Mutations in an antibody Fv against the glycine-tRNA ligase beta subunit

The binder covered a mostly helical surface of the glycine-tRNA ligase beta subunit from Candidatus Pelagibacter sp., where aromatic and aliphatic side chains lie beside charged ones. The target sequence may represent one domain of the protein. All structures and binding outcomes were computed, and none came from experiment.

Target: MNNTTDPGLFINDYEKYLYTKILEIRKYFTSVNRDENYEKSLNILASSKKEIFDFFDNVIVNHEDESIKKNRLELLQMLCKTFDNYINFSSIESL

Starting Fv: VH: EVQLQQSGPELVQPGASVKISCKTSGYTFTQQVTHWVKQSHGKSLEWIGGILPLLGIISYKQSFKDKATLTVDKSSSTAYMELNSLTSEDSAVYYCATGKILYWGQGTLVTVSA VL: DILLTQSPAILSVSPGERVSFSCRASQSVGKYLHWFQQRINGSPRLLIEYTSNSVSGIPSRFSGSGSGTDFTLTINSVESEDIADYYCQQVDSIIRTFGSGTKLEIK

In silico complex, binder last:
């Protein structure tokens, strides 16, 4: 996947937390050595839900600075592509 | 201007279900978590859960995960909460609210009477 | 779940007095605590966000302070329109929780 998000433009810690979590998700779910450890998969998915909710509860994407706004939109695109390719949150609702 | 307009009061029998709507305007609906909160008479506010329309991600307080079902209609910017298997303990005012900008709907009174 | 304990349950003060509302969290929530006002028959209204940040449209007599586990909402000079219930809410956890509330009465 192409990643155009620039971490150097983050001005809010929740941007950093979300970005880091997305990279963790991609690494875990694209690894050829990914084990079938059910508990670890559940923990990653549950923590991902938290980081996503926290971002949208603490960050307004439509920032007045166009560079920051554009970077936040790129972060959202990165998130959405990760979900399309790797994650079904209905499977972790019970967490 | 941000507005959350909830559906009107409900009087229902035990065992029935009710679906409360929360029509929103004045912000980007898909990029905000819509939260639902219960307030029983004489009791504090209790968070039920939240839904992010962008990804369809839902989180519930454990005590509500078998009681409440959260959905959205993105095309109408409307959030919904369905409460099932109603009992008198479910009689309360229910609110929807936005996450970041913290606006609240006017509340929906649900009365469950025998 | 993070428990928020508000004390006292009822504050009764005269107009013009300074009043403080206490909220204590069962674990640190950093600065991630909000205060709400709810007048009779009304929806909650945000007064203070993130412990101490002012909110547009809220009178300057409302202020907040604290951190970690101990938080205070202060009304510098109470007015009759301030008769309401006051709630704290933590937003550090995905599972939001509210305090039990403090009722403000005006003598």
């Amino acid at each position: 996947m192409n990643n155009t998000t620039d971490p150097g433009l983050f001005i809010n810690d929740y941007e950093k937390y979300l970005y880091t979590k997305i990279l963790e998700i991609r690494k875990y779910f694209t690894s050829v050595n990914r084990d079938e450890n059910y508990e670890k998969s559940l923990n990653i998915l549950a923590s991902s839900k938290k980081e996503i909710f926290d971002f949208f509860d603490n960050v307004i994407v439509n920032h007045e600075d166009e560079s920051i706004k554009k970077n936040r939109l790129e972060l959202l695109q990165m998130l959405c592509k990760t979900f399309d390719n790797y994650i079904n949150f209905s499977s972790i609702e019970s967490l | 201007e941000v507005q959350l307009q909830q559906s009107g009061p409900e009087l229902v029998q035990p065992g029935a279900s009710v679906k409360i709507s929360c029509k929103t305007s004045g912000y980007t609906f898909t990029q905000q978590v819509t939260h639902w909160v219960k307030q029983s008479h004489g009791k504090s506010l209790e968070w039920i859960g939240g839904i992010l329309p962008l990804l369809g991600i839902i989180s519930y307080k454990q005590s509500f995960k078998d009681k409440a079902t959260l959905t959205v209609d993105k095309s109408s910017s409307t959030a919904y909460m369905e409460l099932n298997s109603l009992t008198s303990e479910d009689s309360a005012v229910y609110y929807c609210a936005t996450g970041k900008i913290l606006y609240w709907g006017q509340g929906t009174l649900v009365t469950v009477s025998a | 779940d993070i428990l928020l304990t508000q004390s006292p349950a009822i504050l009764s003060v005269s107009p013009g007095e300074r009043v403080s509302f206490s909220c204590r969290a069962s674990q640190s929530v950093g600065k991630y605590l909000h205060w709400f006002q709810q007048r009779i028959n009304g929806s909650p209204r945000l007064l203070i966000e993130y412990t101490s940040n002012s909110v547009s449209g809220i009178p300057s007599r409302f202020s907040g302070s604290g951190s970690g586990t101990d938080f205070t909402l202060t009304i510098n000079s109470v007015e009759s329109e301030d008769i309401a219930d006051y709630y704290c809410q933590q937003v550090d956890s995905i599972i939001r929780t509210f305090g039990s509330g403090t009722k403000l009465e005006i003598k």

Residues are numbered sequentially along each chain, without an antibody numbering scheme. Binder residues are marked heavy or light.

At the start, heavy CDR-H2 lay against a hydrophobic patch that included target Phe53, Phe56, Leu79 and Phe89. Heavy His35 hydrogen-bonded to target Asp57, and light Arg96 formed salt bridges with target Asp54 and Asp57. Each trial was made from the running best, initially this design, and compared with it.

Trial 1. Heavy isoleucine 57, in CDR-H2, was changed to phenylalanine. The isoleucine had packed against target Lys49, Ile52, Phe53, Phe83 and Phe89. Predicted affinity fell, and the mutation was dropped. The model could not place the variant with confidence, so its contacts were unknown. A rigid aromatic ring may have been too large for this enclosed site.

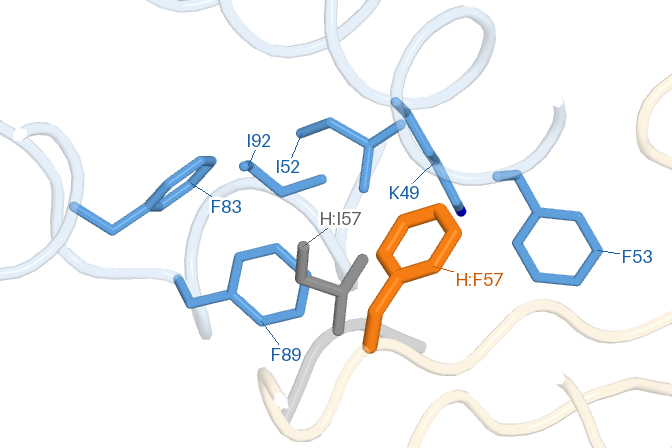
Heavy isoleucine 57 (old side chain, gray) to phenylalanine (new, orange), with target residues including Lys49, Ile52, Phe53 and Phe89 in blue. The close-ups each come from a single predicted structure, whose polar contacts are dashed; the text goes by what most predictions agree on, which may be fewer bonds.

Trial 2. Heavy lysine 100, which rested on target Asp57 and Asn58 from CDR-H3, was changed to asparagine. Predicted affinity held level, and lysine stayed. The shorter, neutral asparagine touched only Asp57, suggesting that neither the charge nor the reach of lysine was essential.

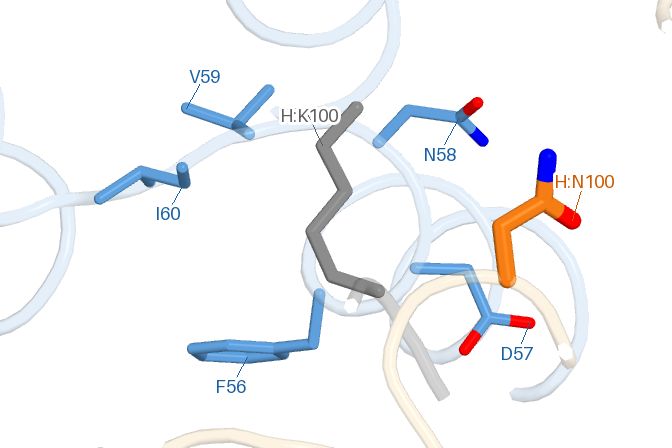
Heavy lysine 100 to asparagine, near target Asp57 and Asn58.

Trial 3. Light isoleucine 94, in CDR-L3, was changed to leucine. It had lain against target Lys49, Lys50 and Phe53. By the model, the variant was more likely to bind, and it became the running best. Leucine had the same partners, so the contacts did not explain the gain. Branching one carbon farther from the backbone may have fitted it better between the ring and the nonpolar stems of the lysines.

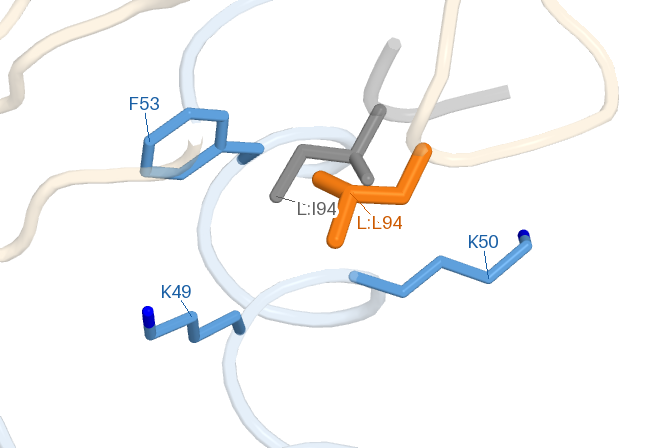
Light isoleucine 94 to leucine, with target Lys49, Lys50 and Phe53.

Trial 4. Three mutations were combined: heavy valine 33 to leucine, heavy leucine 54 to alanine and light leucine 94 to tryptophan. The original side chains had contacted target Phe53 and Asp57, Phe56 and Cys80, and Lys49, Lys50 and Phe53, respectively. Predicted affinity fell sharply, and the set was discarded. No reliable complex emerged. The larger residues may have crowded Phe53 while alanine gave up packing, but their effects could not be separated.

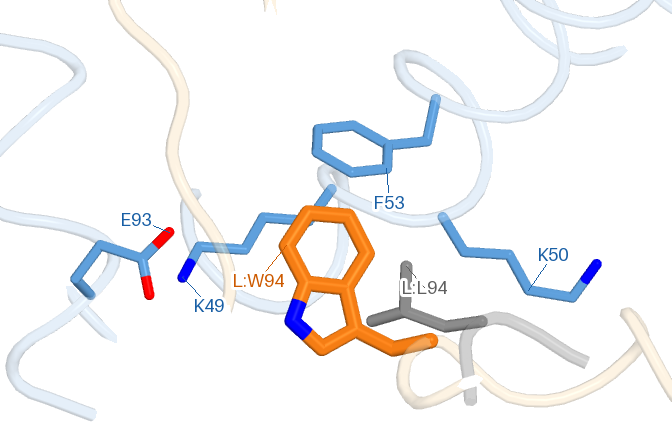
Light leucine 94 to tryptophan, with target Lys49, Lys50, Phe53 and Glu93.

Trial 5. Heavy leucine 52, a CDR-H2 residue in contact with target Phe56, was changed to valine. Predicted affinity rose, and the variant became the running best. Valine touched both Phe53 and Phe56. Heavy Val33 gained contact with Phe56, as did heavy His35 and light Arg96 with Phe53. Heavy Gln31, Leu55 and Ile57 lost target Phe56, Cys80 and Phe53, respectively. The smaller side chain probably let the two rings settle closer to the center of the binding site.

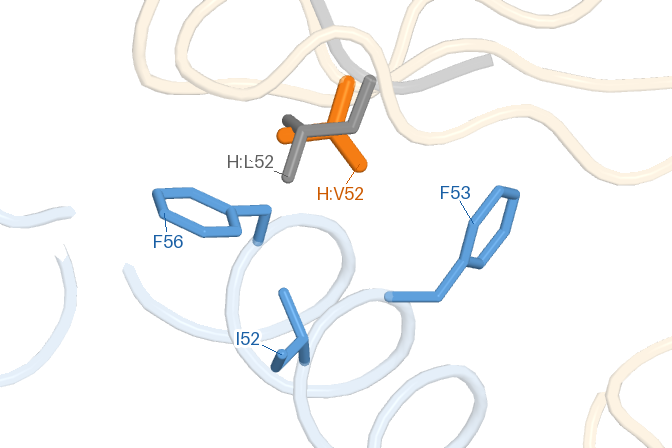
Heavy leucine 52 to valine, with target Ile52, Phe53 and Phe56.

Trial 6. Heavy glutamine 31, in CDR-H1, was changed to leucine. Glutamine had been touching target Val61 and Leu76. The variant was about as likely to bind, by the model, and was not kept. Leucine retained only Val61, while heavy Thr28 gained a hydrogen bond to target Asn62. These changes may have offset each other.

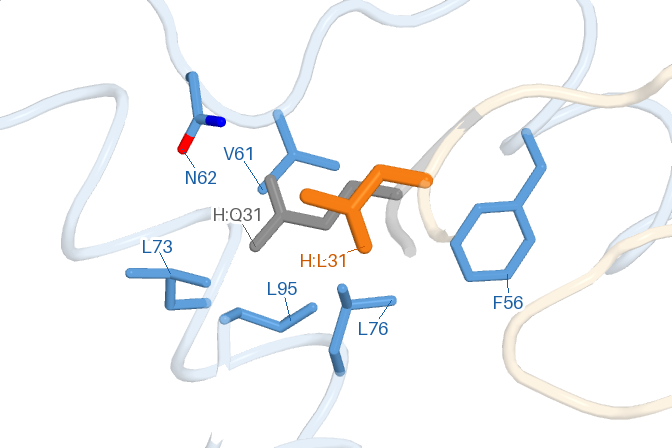
Heavy glutamine 31 to leucine, near target Val61, Asn62 and Leu76.

Trial 7. Heavy leucine 54 to isoleucine, heavy leucine 55 to histidine and light leucine 94 to methionine were tested together. Heavy Leu54 had packed against target Phe56 and Cys80, heavy Leu55 against Leu79, and light Leu94 against Lys49, Lys50 and Phe53. The model made this variant far less likely to bind, and it was dropped. The binder shifted on the target. Isoleucine kept only Phe56, histidine met Phe56 and Phe89, and methionine kept the previous partners. Light Lys31 gained a salt bridge to target Asp13, and light Tyr32 engaged target Tyr14 and Tyr17, but heavy His35 and Ile57 lost target Phe53 and Phe89, respectively. Placing polar histidine in a hydrophobic patch was one possible cause, though it was not isolated.

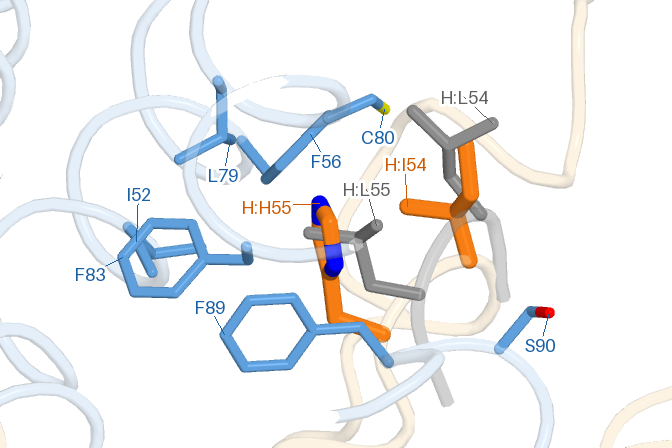
Heavy leucine 55 to histidine and leucine 54 to isoleucine, with target Phe56, Leu79, Cys80 and Phe89.

Trial 8. Light aspartate 92, whose backbone hydrogen-bonded to target Lys50 from CDR-L3, was changed to glutamate. Predicted affinity was essentially unchanged, so aspartate remained. The bond persisted, and heavy Ile57 picked up target Phe83. Side-chain length presumably mattered little to a bond made by the backbone.

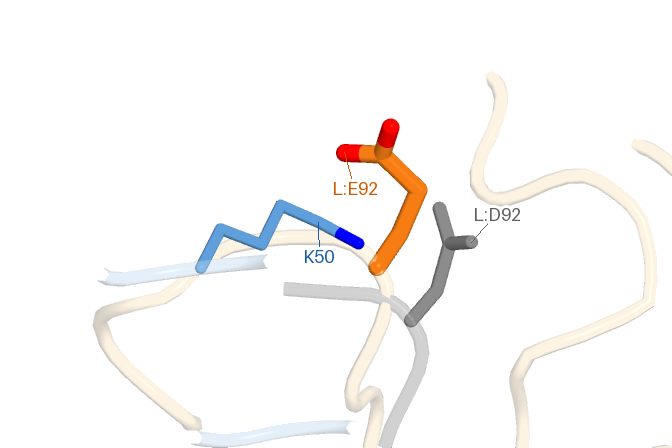
Light aspartate 92 to glutamate, beside target Lys50.

Trial 9. Light tyrosine 32, in CDR-L1, was changed to phenylalanine. Tyrosine had only grazed target Tyr14. The model found no appreciable difference in binding, and tyrosine was retained. Phenylalanine made the same faint contact, and heavy Ile57 again reached target Phe83. The hydroxyl appeared to contribute little in this design.

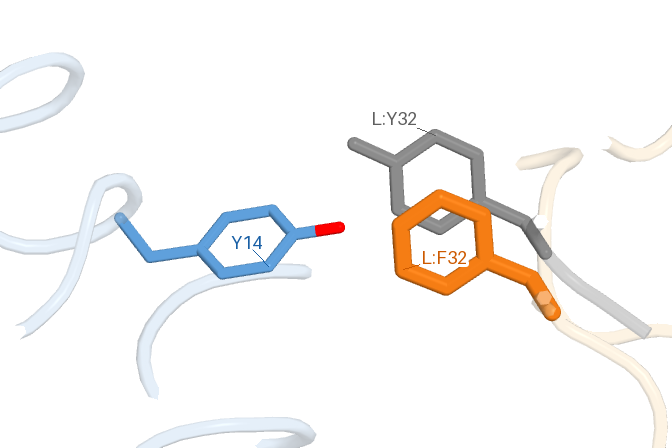
Light tyrosine 32 to phenylalanine, beside target Tyr14.

Trial 10. Heavy isoleucine 57, by then packed against target Lys49, Ile52 and Phe89, was changed to leucine. Predicted affinity stayed about the same, and the running best stood. Leucine kept Lys49 and Ile52 but lost Phe89. Taken with trial 1, this suggested that the site accepted an aliphatic residue of equal size more readily than an aromatic ring.

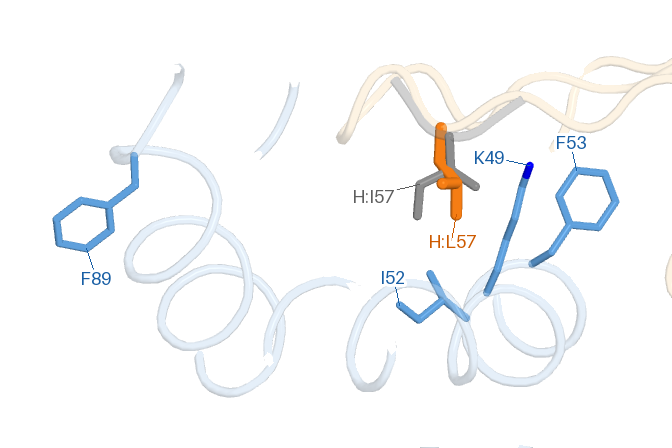
Heavy isoleucine 57 to leucine, with target Lys49, Ile52, Phe53 and Phe89.

Trial 11. Heavy glutamine 31 to leucine was combined with heavy leucine 55 to phenylalanine and light valine 91 to isoleucine. Heavy Gln31 had touched target Val61 and Leu76, and heavy Leu55 target Leu79, while light Val91 had no stable contact. Predicted affinity rose, and all three mutations entered the running best. Heavy Phe55 spanned target Phe56, Leu79, Cys80 and Phe89, heavy Leu31 touched Val61, and light Ile91 brushed Tyr14 and Asn58. Heavy Thr28 hydrogen-bonded to target Asn62, light Lys31 paired with target Asp13, and light Tyr32 packed against target Tyr14. A large nonpolar ring filling the patch was a plausible explanation, since heavy Leu31 alone had been neutral. Neither of the other mutations was tested singly, however, so credit remained with the set.

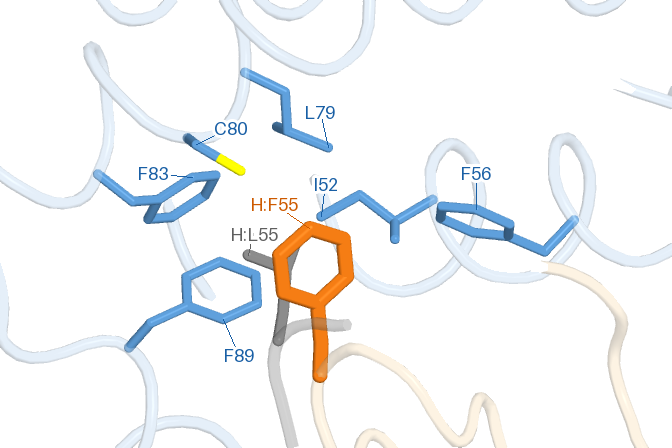
Heavy leucine 55 to phenylalanine, with target Phe56, Leu79, Cys80 and Phe89.

Trial 12. The mutations were heavy leucine 31 to tyrosine, heavy glycine 50 to asparagine and light tyrosine 50 to phenylalanine. Heavy Leu31 had contacted target Val61, heavy Gly50 had skimmed Phe53, and light Tyr50 had packed against Tyr14 and hydrogen-bonded to Asn58. By the model, binding became less likely, and none was kept. Heavy Tyr31 reached target Val61, Asn62 and Leu73, and heavy Asn50 lay against Phe53. Light Phe50 kept Tyr14 but lacked the hydroxyl for Asn58. Heavy Ile57 exchanged target Lys49 for Phe53, and the heavy Ile58 backbone bonded to target Glu93. Heavy His35 lost target Phe53, and heavy Val33 lost a backbone hydrogen bond with target Phe56. The lost bonds or crowding at Phe53 could have outweighed the gains.

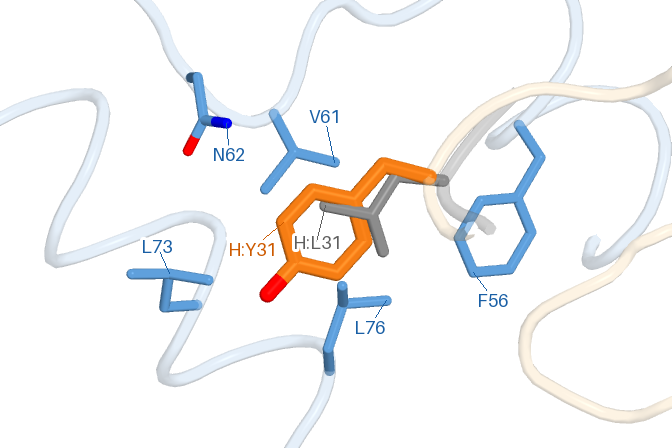
Heavy leucine 31 to tyrosine, near target Val61, Asn62 and Leu73.

Trial 13. Heavy serine 59, which sat against target Phe53 from CDR-H2, was changed to tyrosine. Predicted affinity fell, so serine stayed. Tyrosine contacted Lys49 as well as Phe53, and heavy Leu31 gained target Phe56 while heavy Leu54 lost it. The backbone hydrogen bonds from heavy Ile58 to target Lys49 and from light Asp92 to target Lys50 both disappeared. The bulky ring probably displaced these lysines from their partners.

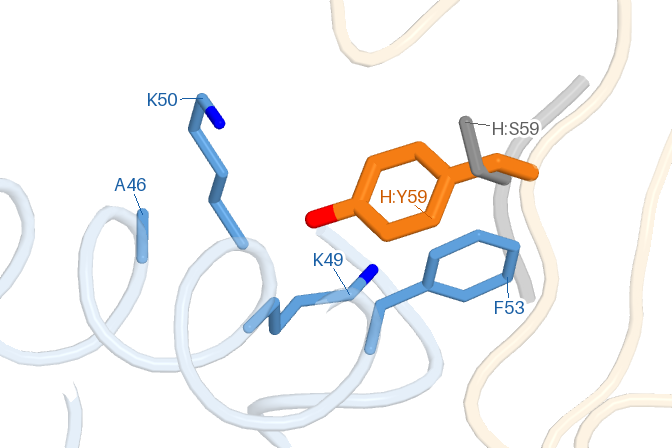
Heavy serine 59 to tyrosine, with target Lys49, Lys50 and Phe53.

Trial 14. Heavy isoleucine 58, in CDR-H2, was changed to arginine. Its backbone had hydrogen-bonded to target Lys49. The modelled likelihood of binding hardly moved, and the mutation was not adopted. Arginine preserved that bond and added a salt bridge to target Glu93. An ion pair at the rim may barely repay the cost of shedding water and ordering a long side chain.

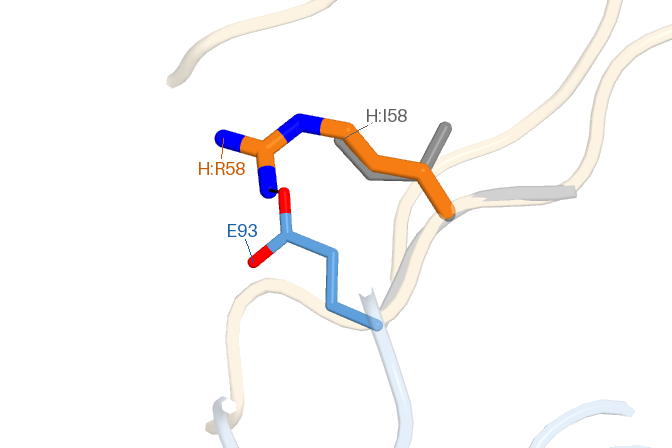
Heavy isoleucine 58 to arginine, beside target Glu93.

Trial 15. Light serine 54, a CDR-L2 residue without a lasting target contact, was changed to leucine. Predicted affinity remained similar, and serine was kept. Leucine made no steady contact either, probably because the position lay too far from the target.

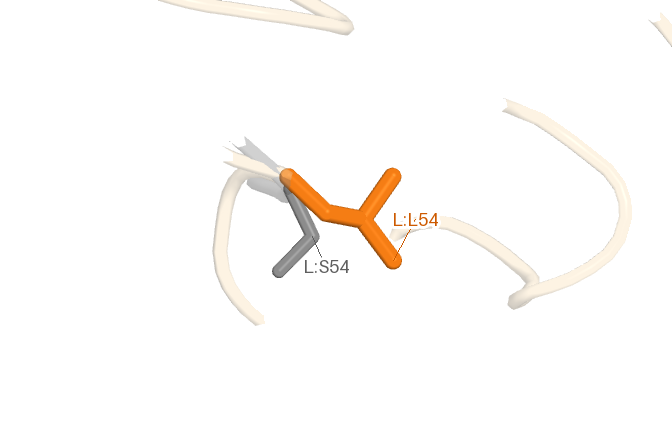
Light serine 54 to leucine, with no target residue near enough to be drawn.

Trial 16. Heavy threonine 28 to asparagine, heavy valine 52 to leucine and light aspartate 92 to valine were made together. Heavy Thr28 had hydrogen-bonded to target Asn62, heavy Val52 had packed against Phe53 and Phe56, and the light Asp92 backbone had bonded to Lys50. Predicted affinity fell, and the set was rejected. Heavy Asn28 made no stable contact, heavy Leu52 touched only Phe56, and light Val92 kept the backbone bond. Heavy Leu31 traded target Val61 for Phe56 and Leu76, heavy Phe55 traded target Phe56 for Phe83, and heavy Val33 lost its backbone bond with Phe56. The decline agreed with the preference for valine in trial 5, although the other mutations may have contributed.

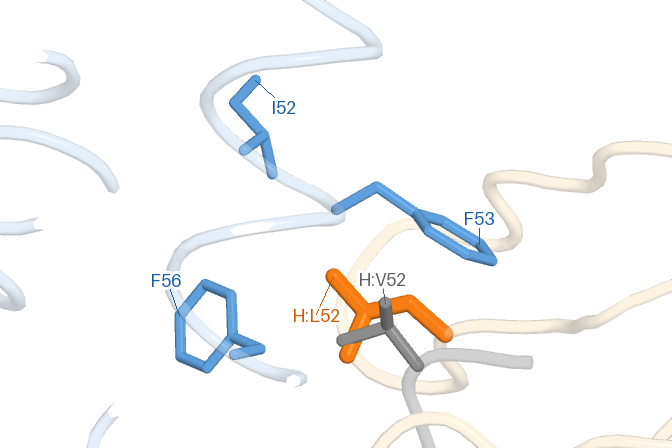
Heavy valine 52 to leucine, with target Ile52, Phe53 and Phe56.

The best design overall came from trial 11. It carried heavy Leu31, Val52 and Phe55 and light Ile91 and Leu94. Its interface was modelled with confidence, and its predicted affinity was far above that of the start.

Final Fv: VH: EVQLQQSGPELVQPGASVKISCKTSGYTFTLQVTHWVKQSHGKSLEWIGGIVPLFGIISYKQSFKDKATLTVDKSSSTAYMELNSLTSEDSAVYYCATGKILYWGQGTLVTVSA VL: DILLTQSPAILSVSPGERVSFSCRASQSVGKYLHWFQQRINGSPRLLIEYTSNSVSGIPSRFSGSGSGTDFTLTINSVESEDIADYYCQQIDSLIRTFGSGTKLEIK

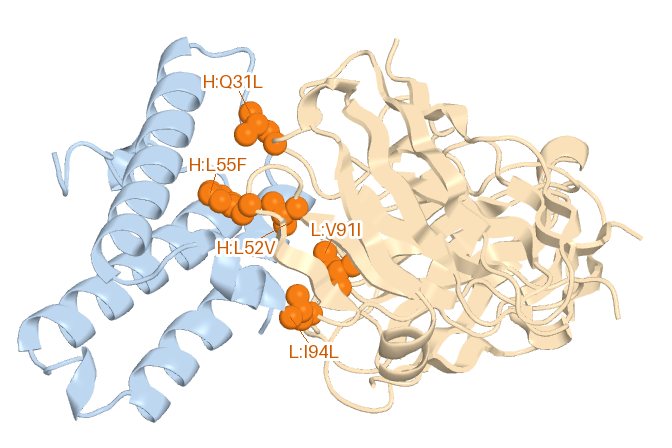
The final complex, with the target in pale blue, the binder in pale orange and the side chains that differ from the start as orange spheres.

The predictions favored close nonpolar packing around target Phe53 and Phe56, with compact residues nearby: valine at heavy 33 and 52 and serine at heavy 59. They favored leucine at light 94 against target Lys49, Lys50 and Phe53, and isoleucine or leucine at heavy 57. Phenylalanine at heavy 55 suited the patch around target Leu79, Cys80 and Phe89, though only as part of a combination.

Polar contacts framed this core. Heavy His35 and light Arg96 served the acidic site at target Asp54 and Asp57, although neither was varied. Light Tyr50 bonded to target Asn58, heavy Thr28 to target Asn62, and the backbones of heavy 58 and light 92 to target Lys49 and Lys50. The model disfavored aromatic bulk at heavy 57 and 59 and, less certainly, combinations that crowded target Phe53 or replaced heavy Leu54. An extra salt bridge at the rim brought no predicted benefit by itself.